The target is a YopX family protein from Brevibacillus: MREIKFRAWDKEDKYMLDWEMIKIDVEYSLNQLLEMNRFDIMQFTGLYDMYANEVYESDVVKGHYWNAKGRNRIIGVVQYRGNQIVIAGVKQYQGIFVPLDPLCKVIGNIHENPDLLGV

The starting design is a 73-residue minibinder: MSPATRRLIRELERMIRAIDEYLIDSREAIAKIEAKGGSRKNKRAVAQFQKFMAKNKERQAELKVLLKAARAQ

Predicted complex (target, then binder):
Amino acid sequence: MREIKFRAWDKEDKYMLDWEMIKIDVEYSLNQLLEMNRFDIMQFTGLYDMYANEVYESDVVKGHYWNAKGRNRIIGVVQYRGNQIVIAGVKQYQGIFVPLDPLCKVIGNIHENPDLLGV
Amino acid sequence: MSPATRRLIRELERMIRAIDEYLIDSREAIAKIEAKGGSRKNKRAVAQFQKFMAKNKERQAELKVLLKAARAQ
């Protein structure tokens, strides 16, 4: 069974609250964080990358996909699309959506590393 | 042999090789994770790689059956 946990980006103070901080937070509950416009909430995907780092929604990853031309690289943002977890390509990979696979490396996230998105 | 059959054979060969590389990379990832120790997180990551490897080995076996059939035409 998948572990259910989150992290939260504080848009006001510009820092990431991990799951341990959210669970023990005496100021705000998870439900309050979800309703506040101040926080962007991101779910743990249940997957680990090739270094055993936890992969969260909105992480930026270096990953791969396979087609008739063989193995291809992709850099993209981890997103939920329906009931599936995908890498949504950025920059030269825009428009490519592939299933998240553990043969990837988390290199940042959209909040702490916006420059990875191609600006 | 027809041009279409030759293209299919080349595509199957590429896919089989890509899965070989996938399996090699997965074994390398497992080795690196195990070298960090036996934490619960690391054990979960290794088990996950083993599950994905098994699925890809099954897929590769299916591709090899198709390749054998294409070569026999």
């Amino acid at each position: 069974m998948r572990e259910i946990k989150f992290r939260a980006w504080d848009k006001e103070d510009k820092y990431m609250l991990d799951w341990e901080m959210i669970k023990i937070d005496v100021e705000y509950s998870l439900n309050q964080l979800l309703e506040m416009n101040r926080f962007d909430i991101m779910q743990f995907t249940g997957l680990y990358d090739m270094y055993a780092n936890e992969v969260y929604e909105s992480d930026v990853v270096k990953g791969h996909y396979w087609n008739a031309k063989g193995r291809n690289r992709i850099i993209g943002v981890v997103q939920y699309r329906g009931n599936q977890i995908v890498i949504a390509g950025v920059k030269q990979y825009q428009g490519i959506f592939v299933p998240l696979d553990p043969l990837c490396k988390v290199i940042g996230n959209i909040h702490e590393n916006p420059d990875l998105l191609g600006v | 042999m027809s041009p279409a059959t030759r293209r299919l054979i080349r595509e199957l060969e590429r896919m089989i090789r890509a899965i070989d590389e996938y399996l090699i990379d997965s074994r390398e990832a497992i080795a690196k994770i195990e070298a960090k120790g036996g934490s619960r997180k690391n054990k979960r990551a290794v088990a996950q790689f083993q599950k994905f490897m098994a699925k890809n080995k099954e897929r590769q076996a299916e591709l090899k059956v198709l390749l054998k059939a294409a070569r026999a035409q």

The site is mostly loops, spanning target residues Gly46 to Ala52, Trp66 to Arg71 and Leu100 to Leu103, with Trp66 and Arg71 on strands. Two binder helices lie across it. Every structure and outcome here is computed, not measured. Each step edits the baseline, the best design so far.

## Step 1: K41L

Problem: Binder Lys41, on helix 2, rests against target Tyr48 and Ala52. If K41L is made, does predicted binding suffer?

Solution: Yes, severely, and no reliable complex emerges. Leucine may lack the reach of lysine, which can lie along a ring while keeping its charge in water.

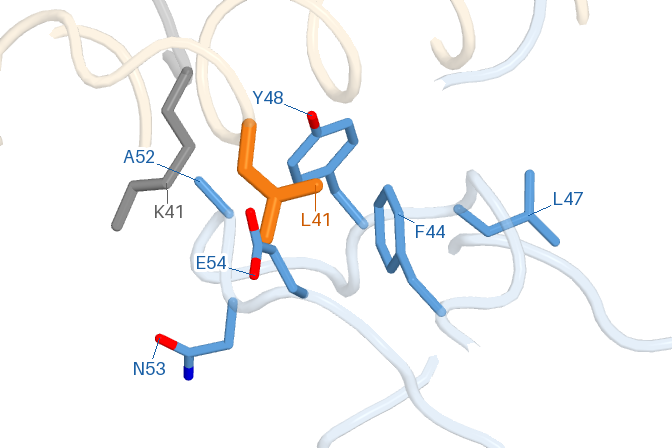
K41L on the earlier pose, with the old side chain gray, the new one orange and target residues, including Tyr48 and Ala52, blue. The close-ups each come from a single predicted structure, whose polar contacts are dashed; the discussion ignores those that don't recur across predictions.

## Step 2: F52R

Problem: Binder Phe52, on helix 2, touches target Leu47 and Pro102. How does the F52R variant bind compared with the baseline?

Solution: It is predicted to bind far more weakly, with no dependable placement. A charged group probably suits this nonpolar patch poorly.

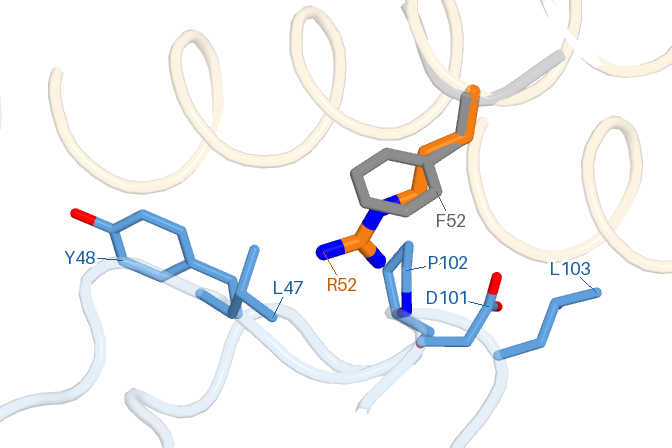
F52R on the earlier pose, near target Leu47 and Pro102.

## Step 3: L66E

Problem: Binder Leu66, on helix 2, has no lasting target contact. How does L66E alter recognition?

Solution: Predicted recognition improves, and L66E joins the baseline. Glutamate makes no lasting contact either, so the contacts do not explain the gain.

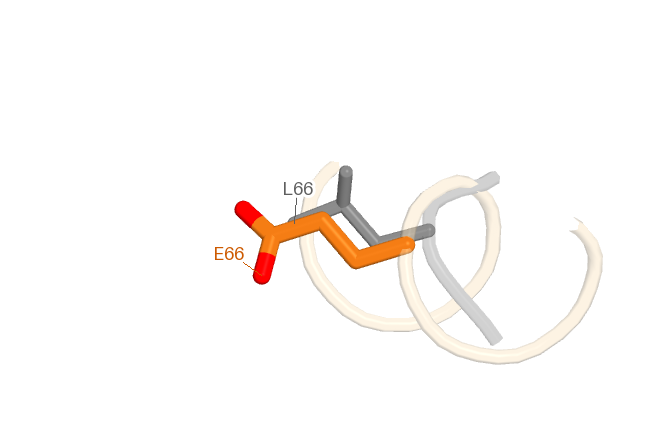
L66E, with no target residue near enough to draw.

## Step 4: E11V/A18L/R44L/F52T

Problem: On binder helix 1, Glu11 touches target Ala68, and Ala18 meets target Trp66 and Gly70. On helix 2, Arg44 pairs with target Glu3 and touches Tyr48, while Phe52 covers target Leu47, Asp101 and Pro102. Does E11V/A18L/R44L/F52T make association less stable?

Solution: Yes, modelled association is much less stable, with no clear pose. Crowding at binder position 18 or losing the ring at 52 could be responsible, but neither is isolated.

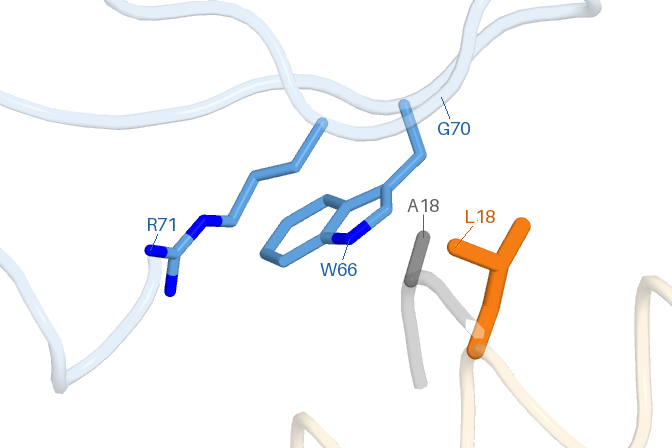
A18L beside target Trp66, Gly70 and Arg71.

## Step 5: A18M/E21Q/D25N/N42H

Problem: Binder Ala18 sits against target Trp66 and Gly70. Binder Asp25 forms a salt bridge with target Arg71 and touches Leu103, while binder Glu21 and Asn42 graze target Arg71 and Ala52, respectively. With A18M/E21Q/D25N/N42H, does binding suffer?

Solution: Yes, predicted binding falls sharply, leaving placement uncertain. Neutralising both acids near target Arg71 is one plausible cause, and bulk at binder position 18 another.

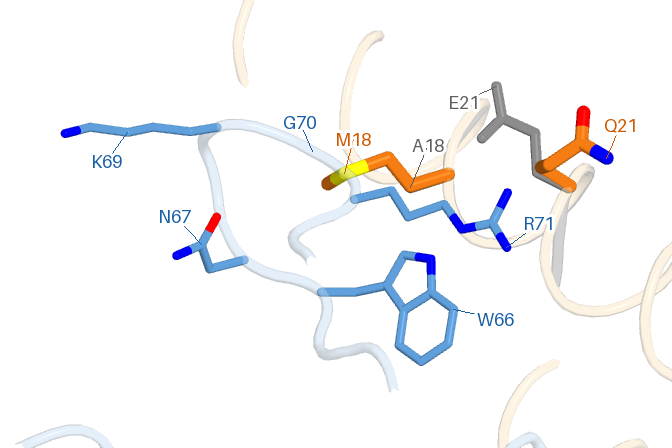
A18M/E21Q on the earlier pose, near target Trp66, Gly70 and Arg71.

## Step 6: A18Q/E21R/A29I/K41Q

Problem: Binder Ala18 and Glu21 face the target's Trp66 to Arg71 stretch, while binder Ala29 and Lys41 touch target Met50 and Tyr48, respectively. How does A18Q/E21R/A29I/K41Q compare with the baseline?

Solution: Its computed binding is far weaker, without a convincing complex. Two alanines grow and a positive charge faces target Arg71, so crowding and repulsion may both contribute.

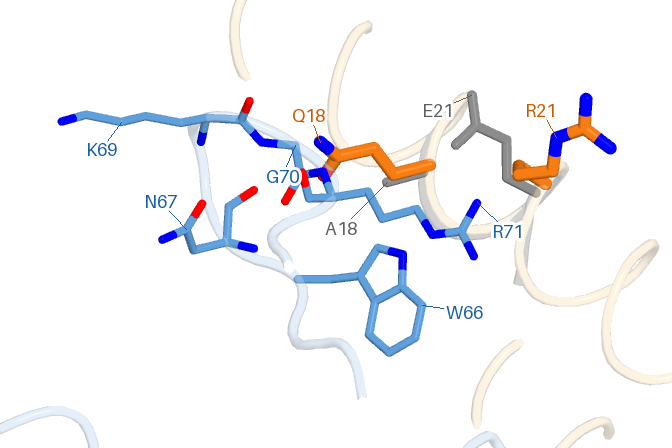
A18Q/E21R on the earlier pose, near target Trp66, Gly70 and Arg71.

## Step 7: E21L/D25N/S26D/F49W

Problem: Target Arg71 pairs with binder Asp25 and brushes binder Glu21. Binder Ser26 grazes target Leu103, and binder Phe49 nestles among target Asp49, Met50, Pro102 and Leu103. How does E21L/D25N/S26D/F49W alter recognition?

Solution: Recognition worsens greatly in the prediction, and no trustworthy pose remains. Tryptophan may be too large, or the lost charge pairing may matter more.

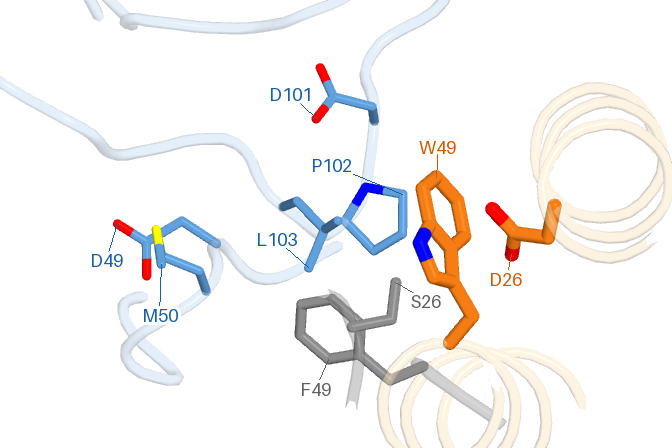
F49W/S26D near target Met50, Pro102 and Leu103.

## Step 8: F52V

Problem: Binder Phe52 spans target Leu47, Asp101 and Pro102. Does F52V make association less stable?

Solution: Yes, predicted stability drops. The binder sits differently, and valine reaches only target Pro102. Being nonpolar seems insufficient here without a ring's breadth.

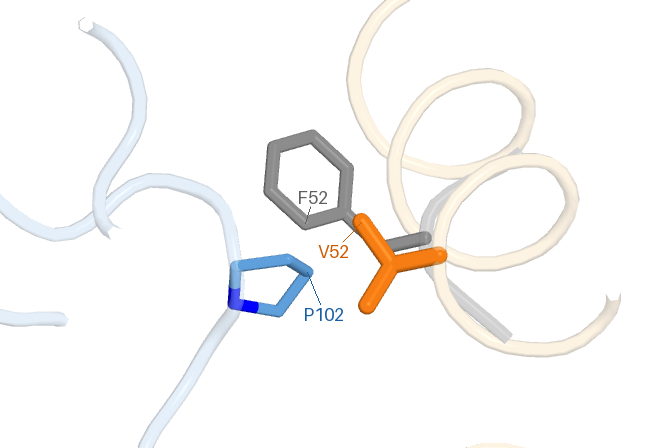
F52V beside target Pro102, with the old binder laid onto the new pose.

## Step 9: D25N

Problem: Binder Asp25, on helix 1, pairs with target Arg71 and touches target Leu103. If D25N is made alone, does binding suffer?

Solution: Yes, modelled binding suffers badly, and the binder cannot be placed reliably. Asparagine keeps roughly the same shape without the charge, which suggests that the salt bridge is what matters.

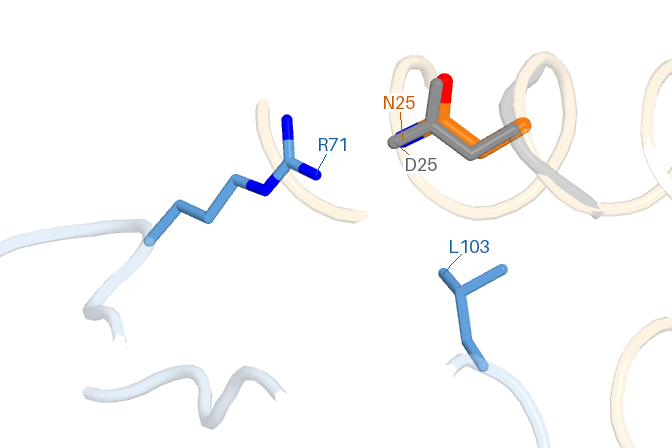
D25N on the earlier pose, near target Arg71 and Leu103.

## Step 10: E11K/E21S/K36M/F49H

Problem: Binder Glu11 touches target Ala68, Glu21 grazes target Arg71, Lys36 hydrogen-bonds to the target's Tyr51 backbone, and Phe49 lies between the target's Met50 and Pro102 loops. How does E11K/E21S/K36M/F49H bind relative to the baseline?

Solution: It is expected to bind much more weakly, and its pose is unresolved. Methionine cannot donate lysine's hydrogen bond, and histidine is more polar than phenylalanine; either could contribute.

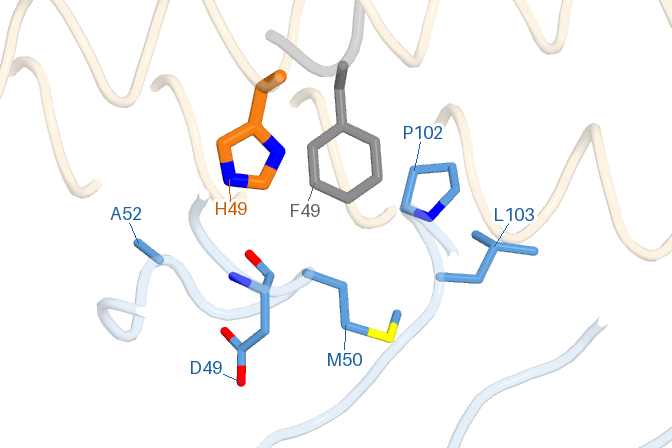
F49H among target Asp49, Met50, Pro102 and Leu103.

## Step 11: M15L/K36Y/K41E/R44V

Problem: Binder Met15 touches target Ala68, and Lys36 bonds to the target's Tyr51 backbone. Binder Lys41 and Arg44 lean on target Tyr48, with Arg44 also reaching target Glu3. What does M15L/K36Y/K41E/R44V do to recognition?

Solution: Predicted recognition is far poorer, with no credible complex. Removing positive charges and adding an acid near target Glu3 may be unfavourable, though no edit is isolated.

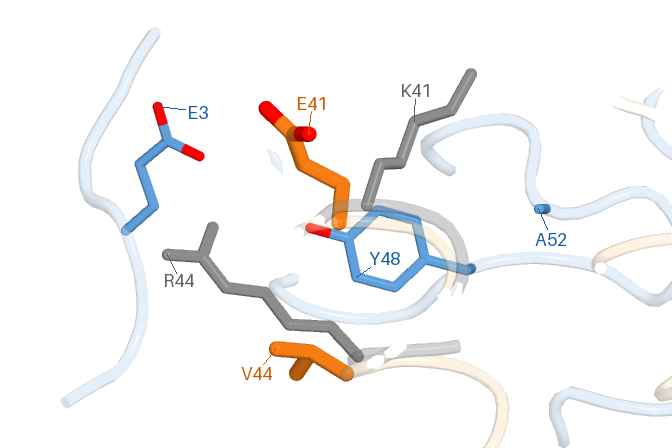
K41E/R44V on the earlier pose, near target Glu3, Tyr48 and Ala52.

## Step 12: E34R/R44I/F49L/F52Y

Problem: Binder Glu34, on helix 1, has no lasting contact, and Arg44 meets target Glu3 and Tyr48. Binder Phe49 touches target Asp49, Met50, Pro102 and Leu103, and Phe52 covers target Leu47, Asp101 and Pro102. Does E34R/R44I/F49L/F52Y destabilise association?

Solution: No, computed association becomes much more stable, and all four edits enter the baseline. In the binder, Arg34 makes no lasting contact, Ile44 keeps target Tyr48 without the salt bridge, Leu49 keeps target Pro102 and Leu103, and Tyr52 keeps target Asp101 and Pro102. Binder Arg14, Met15 and Ala18 gain contacts with target Lys69, Asn67 and Arg71, respectively. Repacking helix 2 may let helix 1 settle closer, but no single edit can take the credit.

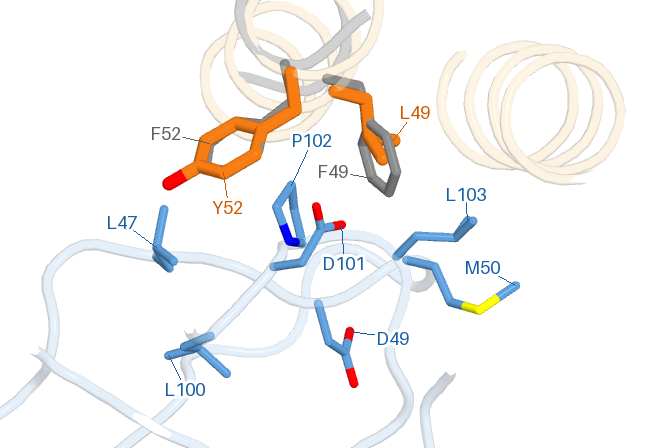
F52Y/F49L near target Met50, Asp101, Pro102 and Leu103.

## Step 13: M15F

Problem: Binder Met15, on helix 1, now lies along target Trp66, Asn67 and Ala68. If M15F is made, does binding suffer?

Solution: Yes, predicted binding weakens. Phenylalanine keeps target Trp66 and Asn67 but loses Ala68, and binder Ala18 leaves target Gly70. A rigid ring probably follows this loop less well than flexible methionine.

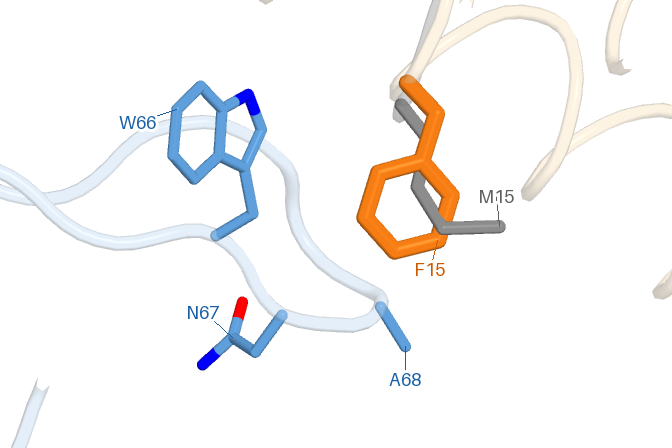
M15F beside target Trp66, Asn67 and Ala68.

## Step 14: E21R

Problem: Binder Glu21, on helix 1, now rests on target Arg71 and forms a salt bridge with it. How does E21R compare with the baseline?

Solution: Modelled binding is far weaker, with no settled pose. The likely reason is that attraction to target Arg71 becomes repulsion.

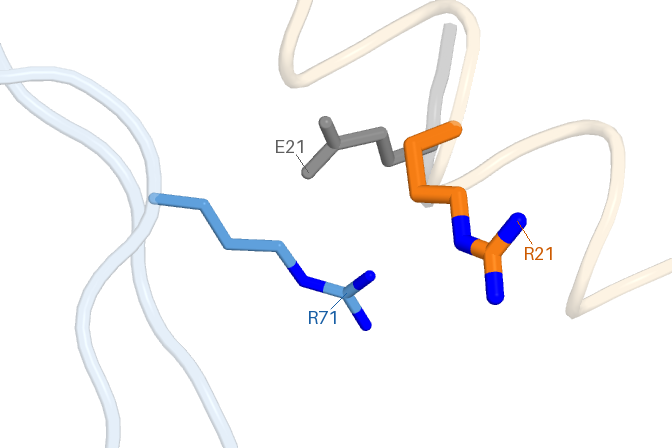
E21R on the earlier pose, near target Arg71.

## Step 15: E21L/R40I/Q48V/R59A

Problem: Binder Glu21 pairs with target Arg71, Arg40 has no lasting contact, and Arg59 leans on target Trp66. Binder Gln48 touches target Leu47 and hydrogen-bonds to the backbone of target Gly46 and Tyr48. How does E21L/R40I/Q48V/R59A alter recognition?

Solution: Predicted recognition deteriorates steeply, and no reliable complex appears. Valine cannot supply glutamine's side-chain hydrogen bonds, although losses at binder positions 21 and 59 may matter too.

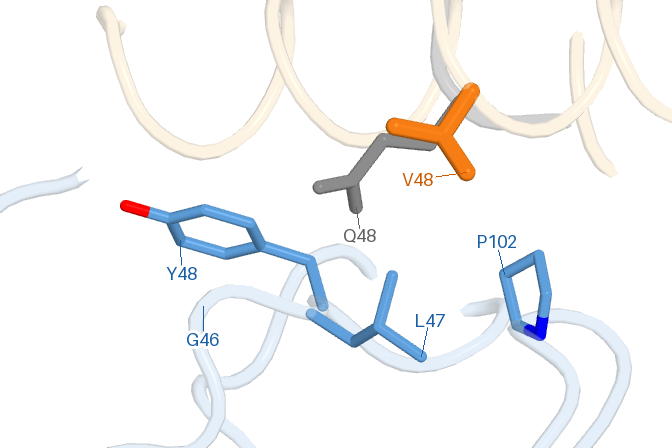
Q48V on the earlier pose, near target Gly46, Leu47 and Tyr48.

## Step 16: E11L/D20S/E28K/Y52Q

Problem: Binder Glu11 touches target Ala68, and Tyr52 covers target Asp101 and Pro102. Binder Asp20 and Glu28 lack lasting contacts. Does E11L/D20S/E28K/Y52Q make association less stable?

Solution: Yes, it is predicted to be far less stable, with placement uncertain. Losing the ring at binder position 52 is a reasonable suspect among the four edits.

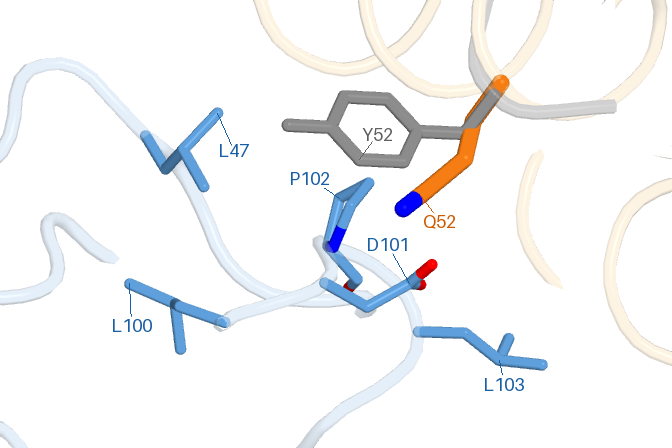
Y52Q on the earlier pose, near target Asp101 and Pro102.

## Step 17: R14G/E21Q/K43Q/Y52Q

Problem: Binder Arg14 bonds to the target's Ala68 backbone and touches Lys69. Binder Glu21 pairs with target Arg71, Lys43 has no lasting contact, and Tyr52 covers target Asp101 and Pro102. With R14G/E21Q/K43Q/Y52Q, does binding suffer?

Solution: Yes, computed binding suffers greatly, and the pose shifts. Binder Gly14 only brushes target Asn67 and Ala68, Gln21 grazes target Arg71, Gln43 remains unengaged, and Gln52 keeps just target Pro102. Binder Ala18, Asp25 and Ala29 lose their packing against target Arg71, Leu103 and Met50, respectively, suggesting that the whole interface loosens.

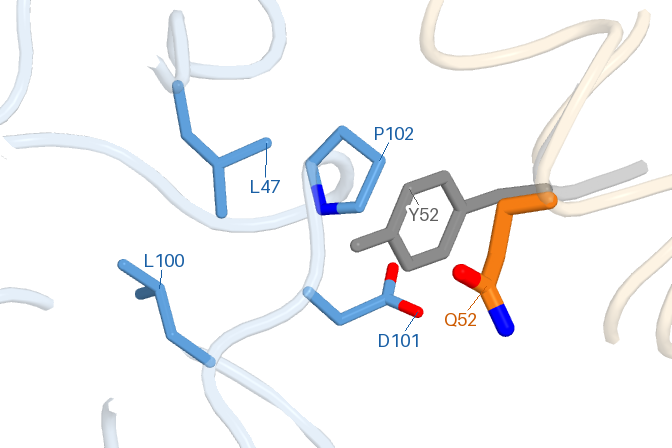
Y52Q near target Leu47, Asp101 and Pro102.

## Step 18: D20S/E21Q/Q48Y/Y52Q

Problem: Binder Asp20 has no lasting contact, Glu21 pairs with target Arg71, Gln48 bonds to target Gly46 and Tyr48, and Tyr52 covers target Asp101 and Pro102. How does D20S/E21Q/Q48Y/Y52Q compare with the baseline?

Solution: It is predicted to bind much more weakly, without a dependable pose. Giving up a salt bridge, glutamine's hydrogen bonds and ring packing together probably costs too much.

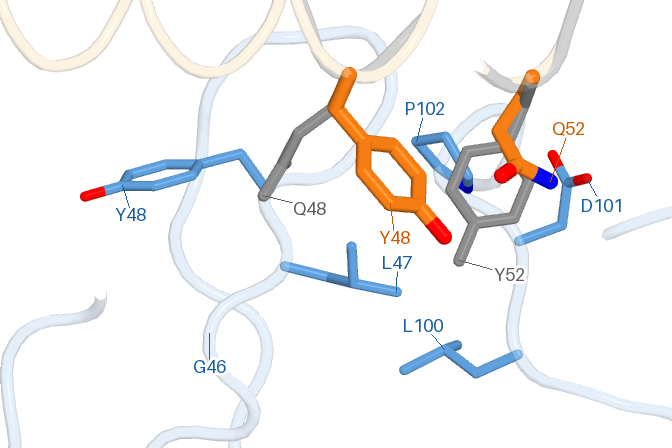
Q48Y/Y52Q on the earlier pose, near target Gly46, Tyr48 and Pro102.

## What the target wants

The best design comes from step 12 and carries E34R/R44I/F49L/F52Y/L66E: MSPATRRLIRELERMIRAIDEYLIDSREAIAKIRAKGGSRKNKIAVAQLQKYMAKNKERQAELKVELKAARAQ

Its predicted binding is far better than the starting design's, and its interface is modelled with confidence.

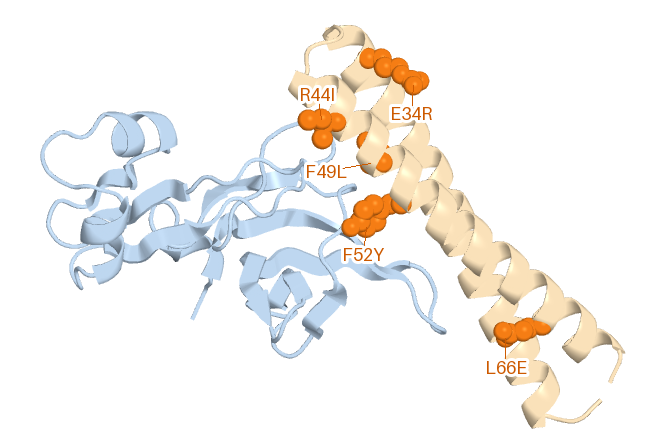
The final complex, with the target pale blue, the binder pale orange and side chains that differ from the start as orange spheres.

On binder helix 1, the predictions favour acids at 21 and 25 facing target Arg71, and methionine over phenylalanine at 15. Small residues at 18 and 29 appear suitable, though larger ones are tried only in combinations. Binder Arg14 and Lys36 hydrogen-bond to the target's backbone, and binder Tyr22, never edited, bonds to target Asp101.

On helix 2, they favour an aromatic ring at 52 over target Pro102, and lysine at 41 against target Tyr48. Combined edits lend less direct support to isoleucine at 44, leucine at 49 and a hydrogen-bonding glutamine at 48. Glutamate at binder position 66 helps for reasons the contacts do not reveal.

The predictions argue against neutralising binder Asp25, reversing the charge at 21, placing leucine at 41, or replacing the ring at 52 with a small or charged side chain.